Engineer: What surface does this nanobody cover on its target, an Imm33-like domain-containing protein?

Target: MWVQLEQGILLNKLNLDGEMISFQDKIICTKGVLELDNIYLERNKQHEKGDSGWYIGPVDESIANNELEAYYAYQLIKIRPSIIQTLALPSGYMAIFNKDKVVAILDDNDIDI

Starting nanobody: QVQLAESGGGLVQAGGSLRLSCAASGRTSSLRLMGWFRQAPGKERDFVAGIHLRLKTTYYADSVKGRFTITRDNYKNTLYLQMDSLKPEDTAVYYCKGESIEGLSIEPTEVWGQGTLVTVSS

Analyst: It covers strands bearing Tyr40, Glu42 and Met94, and neighbouring loops, including an acidic one around Ile63. Numbering is sequential along each chain, not by an antibody scheme. All structures and outcomes here are computed, not measured.

Engineer: How does phenylalanine in place of the binder's Leu55 affect the favourability of binding?

Analyst: It is predicted to go down. This CDR2 leucine rests against the target's Tyr40, Met94 and Ile96. Phenylalanine keeps those and adds Val59, but the binder's Glu99 now approaches the target's Glu61. That repulsion, or the ring's bulk, may be the cost.

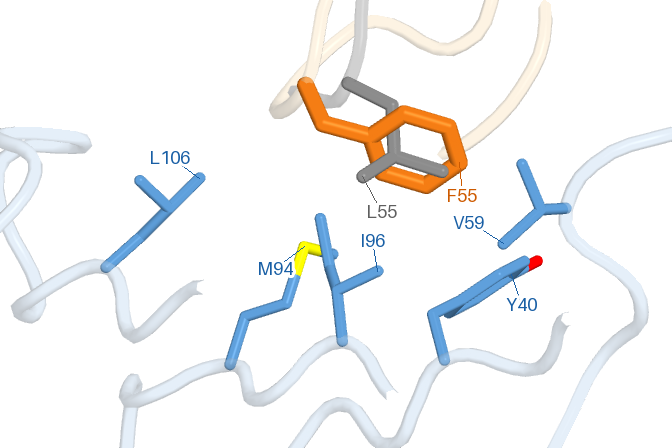
Phenylalanine (orange) in place of Leu55 (gray), with target Tyr40, Val59, Met94 and Ile96 (blue). Dashes in these pictures mark polar contacts in a single prediction; the text counts only contacts that most of the models share.

Engineer: How does arginine in place of Leu55 change binding?

Analyst: It erodes predicted binding. Arginine hydrogen-bonds to the target's Val59 backbone but gives up Ile96. This largely hydrophobic patch seems to prefer a compact, uncharged partner.

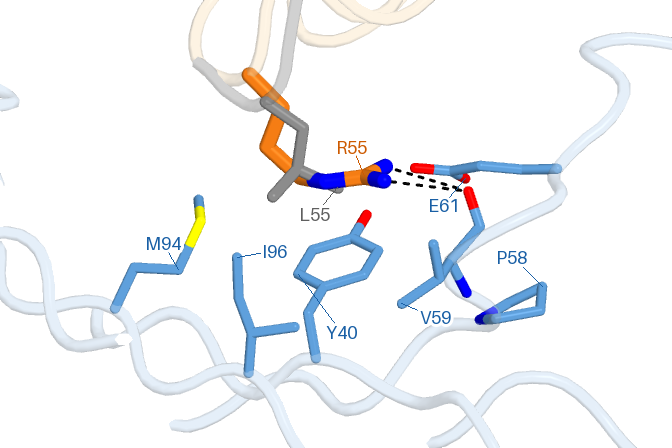
Arginine in place of Leu55, with target Tyr40, Val59 and Ile96.

Engineer: Is the mutant with leucine in place of Arg54 and tryptophan in place of Ile101 a gain-of-binding variant?

Analyst: No, a large loss is predicted. Arg54, in CDR2, forms salt bridges with the target's Glu42 and Asp110, while Ile101, in CDR3, lies against the target's Tyr55 and Leu68. The mutant cannot be placed reliably, so its contacts are unknown and neither substitution can be singled out.

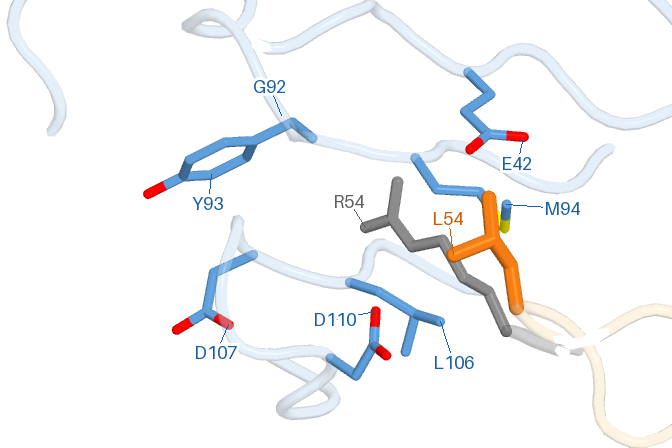
Leucine in place of Arg54, overlaid on the earlier pose, with target Glu42 and Asp110.

Engineer: What happens to favourability with tyrosine in place of Arg32 and lysine in place of Gly35, both in CDR1?

Analyst: It falls in the prediction. Tyrosine still meets the target's Tyr55 but loses arginine's hydrogen bond to Tyr40 and salt bridge to Glu61. Glycine grazes the target's Ile63, whereas lysine finds no lasting partner. Either substitution could be responsible.

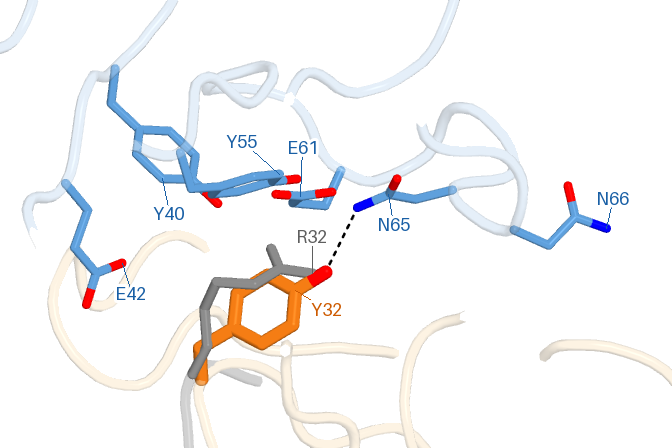
Tyrosine in place of Arg32, with target Tyr40, Tyr55 and Glu61.

Engineer: What do phenylalanine in place of Tyr59 and arginine in place of Pro108 do?

Analyst: They boost predicted binding, and both are carried forward. In CDR3, arginine keeps proline's contacts with the target's Asn66 and Leu68, adding hydrogen bonds to Thr30 and the backbone of Asn65 and Asn66. In CDR2, phenylalanine loses the hydrogen bond to the target's Val59 and lies against Glu61 and Ser62. Arginine's reach plausibly helps, though its effect isn't isolated.

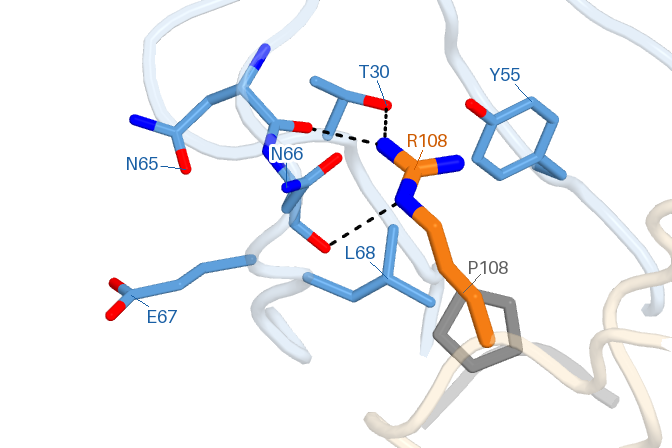
Arginine in place of Pro108, with target Thr30, Asn65, Asn66 and Leu68.

Engineer: Does lysine in place of Leu104 gain binding over the best design so far?

Analyst: No, it is predicted to lose binding. This CDR3 leucine sits against the target's Lys26, Ile28 and Asp51. Lysine leaves them for a salt bridge with Glu48, which apparently doesn't repay the lost packing.

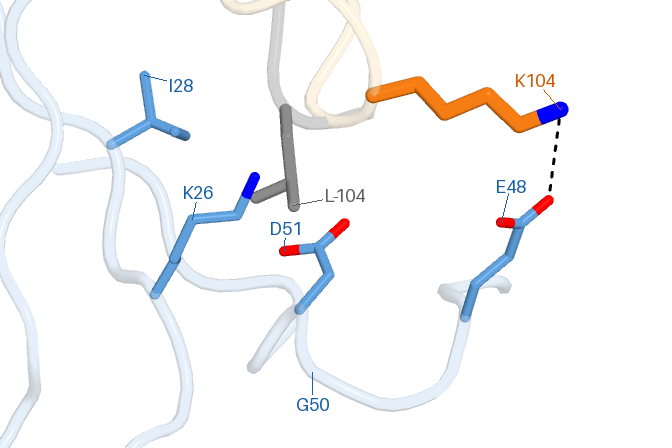
Lysine in place of Leu104, with target Lys26, Ile28, Glu48 and Asp51.

Engineer: How does favourability respond to asparagine in place of Phe59?

Analyst: It is computed to rise, so asparagine stays. The ring leaned on the target's Glu61; the amide hydrogen-bonds to that residue's backbone and still touches Ser62. The binder's Leu33, Phe37 and Phe47 regain contact with the target's Ile63, suggesting that a smaller side chain lets this loop settle.

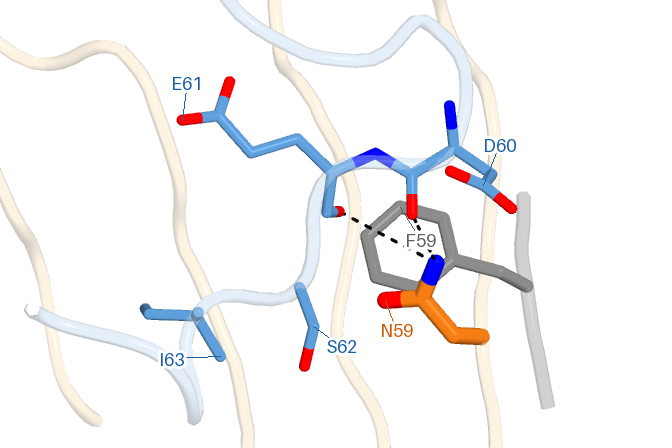
Asparagine in place of Phe59, with target Glu61, Ser62 and Ile63.

Engineer: How do tyrosine in place of Asn59 and asparagine in place of Glu110 alter binding?

Analyst: They erode modelled binding. Tyrosine bonds to the target's backbone at Val59 as well as Glu61, but leaves Ser62, so backbone bonding alone seems insufficient. Position 110, in CDR3, has no stable target contact either way. The contacts don't settle the cause.

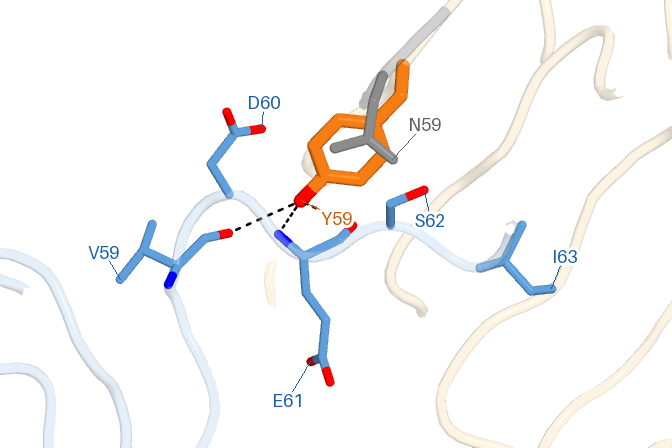
Tyrosine in place of Asn59, with target Val59, Glu61 and Ser62.

Engineer: Do leucine in place of Arg54 and isoleucine in place of Ser105 count as a gain?

Analyst: No, predicted binding drops sharply. Leucine retains only the target's Met94, losing the salt bridges to Glu42 and Asp110 and the hydrogen bonds to the Gly92 and Asp107 backbone. The pose shifts, and the binder's Arg32, Asn59 and Leu104 lose contacts too. Position 105 only brushes the target either way, making arginine's removal the likelier cause.

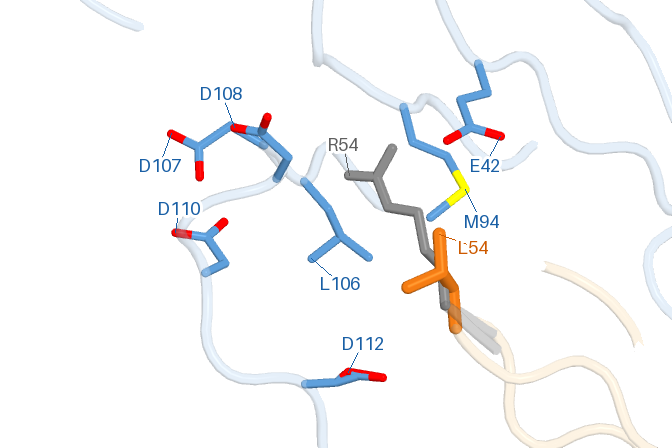
Leucine in place of Arg54, with target Glu42, Met94 and Asp110.

Engineer: Is binding more or less favourable with alanine in place of Gly35 and tyrosine in place of Lys97?

Analyst: Less, by prediction. Lys97, in CDR3, touches the target's Ile63 and hydrogen-bonds to its backbone. Neither new residue holds a target contact, and the binder's Phe37 also loses Ile63. Either larger side chain might disturb that loop's seating.

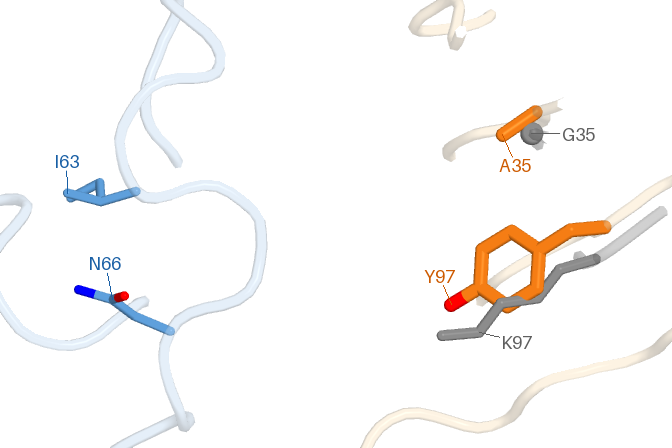
Tyrosine in place of Lys97 and alanine in place of Gly35, with target Ile63 and Asn66.

Engineer: What is the effect of serine in place of Leu33 and isoleucine in place of Leu104?

Analyst: They greatly erode predicted binding. In CDR1, serine loses leucine's packing against the target's Glu61 and Ile63, and the framework's Phe37 and Phe47 also part from Ile63. Isoleucine keeps the target's Asp51 but not Lys26 or Ile28. Lost hydrophobic contact at either site could explain it.

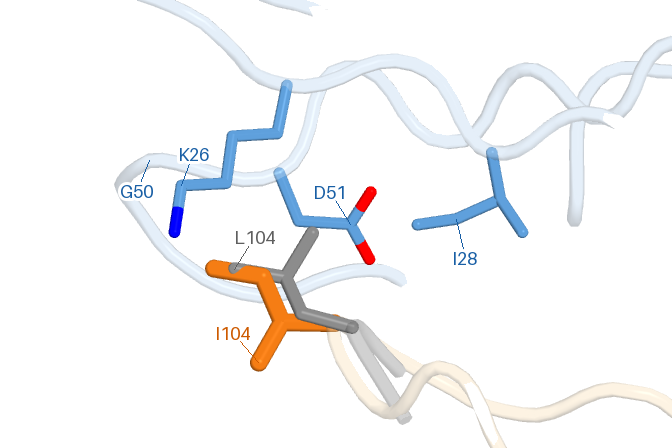
Isoleucine in place of Leu104, with target Lys26, Ile28 and Asp51.

Engineer: Should the mutant with lysine in place of Ile101 and threonine in place of Ser105 be considered a gain?

Analyst: Yes, it gains predicted binding and becomes the best design so far. Lysine trades packing against the target's Tyr55 and Leu68 for a salt bridge with Glu42, while its own backbone hydrogen-bonds to Asn44. Threonine, like serine, only skims the target's Ile28 and Leu68. The charge pairing is a plausible reason, but the substitutions aren't separated.

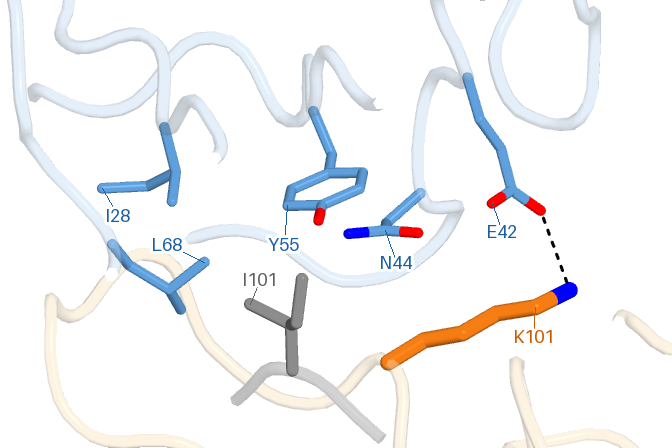
Lysine in place of Ile101, with target Glu42, Asn44, Tyr55 and Leu68.

Engineer: How is favourability affected by alanine in place of Arg32 and valine in place of Glu99?

Analyst: It is about unchanged in the prediction, and neither is kept. Alanine forfeits arginine's current contacts with the target's Glu42, Asn44 and Tyr55. Valine, in CDR3, still touches the target's Ile63 and removes a negative charge near Glu61. The loss and the relief may cancel.

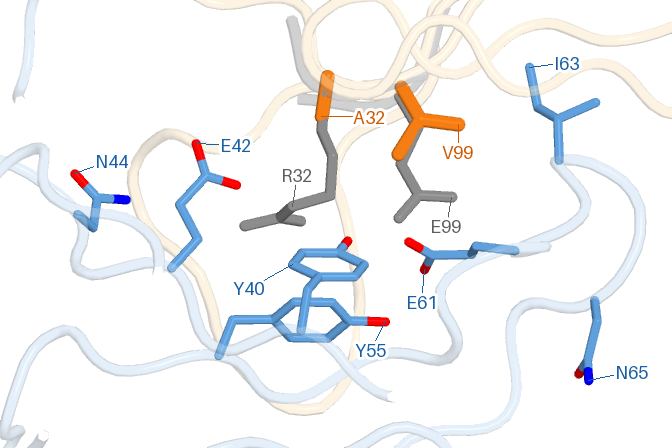
Alanine in place of Arg32 and valine in place of Glu99, with target Glu42, Glu61 and Ile63.

Engineer: Briefly, how does serine in place of Gly35 change binding?

Analyst: It severely erodes computed binding. Serine makes no lasting contact, and the binder's Leu33, Phe37 and Phe47 all lose the target's Ile63. Glycine probably leaves room for that isoleucine, which also fits the earlier lysine and alanine mutants.

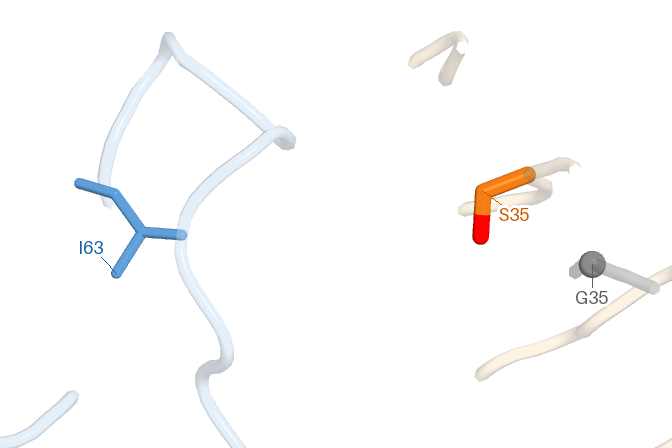
Serine in place of Gly35, with target Ile63.

Engineer: Is there a gain from glutamate in place of Leu55 with tyrosine in place of Asn59?

Analyst: No, a heavy loss is predicted. Leucine covers the target's Tyr40, Val59, Met94 and Ile96, and asparagine bonds to the target's Asp60 and Glu61 backbone. Burying a charge in that hydrophobic patch is probably costly, but the mutant's placement is too uncertain to show it.

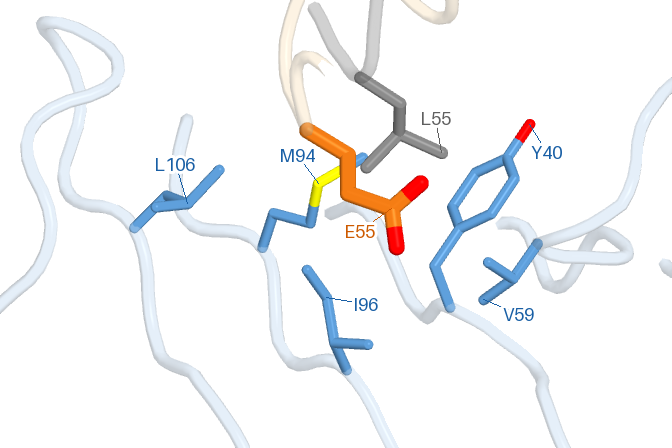
Glutamate in place of Leu55, with target Tyr40, Val59, Met94 and Ile96.

Engineer: Which way does favourability move with tyrosine in place of Asn59 alone?

Analyst: It is predicted to fall steeply. Tyrosine lies against the target's Asp60, Glu61 and Ala64 without asparagine's backbone bonds, and the binder's Leu33 and Phe37 lose the target's Ile63. The ring seems to unseat the loop, and could account for much of the previous mutant's loss.

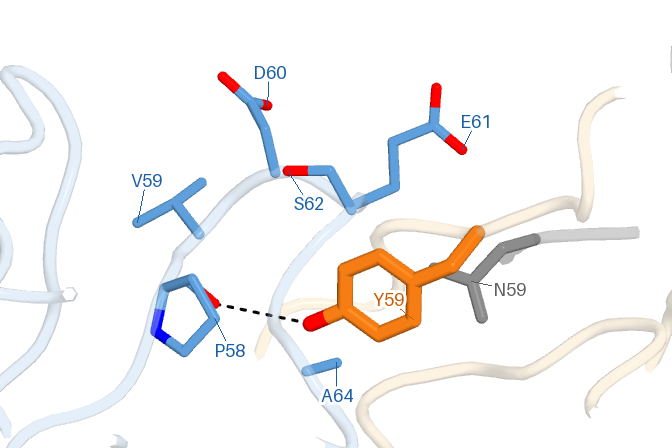
Tyrosine in place of Asn59, with target Asp60, Glu61 and Ala64.

Engineer: Which design is best overall?

Analyst: The one with asparagine in place of Tyr59, lysine in place of Ile101, threonine in place of Ser105 and arginine in place of Pro108. It is predicted to bind far better than the start, with a confidently modelled interface.

Its sequence: QVQLAESGGGLVQAGGSLRLSCAASGRTSSLRLMGWFRQAPGKERDFVAGIHLRLKTTNYADSVKGRFTITRDNYKNTLYLQMDSLKPEDTAVYYCKGESKEGLTIERTEVWGQGTLVTVSS

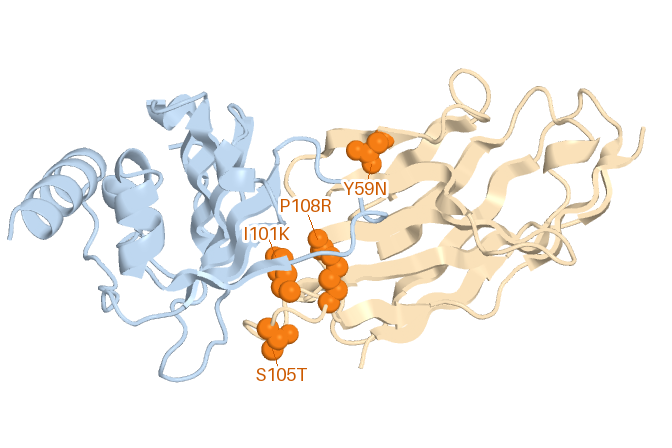
The final complex, with the target pale blue, the binder pale orange and the substituted side chains as orange spheres.

Engineer: What does this target want from a binder?

Analyst: The predictions favour positive side chains facing its acids: Arg54 against the target's Glu42 and Asp110, Lys101 against Glu42, and Arg108, which ends up paired with Glu61. They favour leucine at binder position 55 for the hydrophobic patch, and at 104 beside the target's Ile28.

They also favour cradling the target's Ile63 with the binder's Leu33, Phe37, Phe47 and Lys97, while Gly35 leaves space and a small, polar Asn59 holds the loop's backbone. They argue against any side chain at binder position 35, rings at 59, bulk or charge at 55, and giving up Arg54.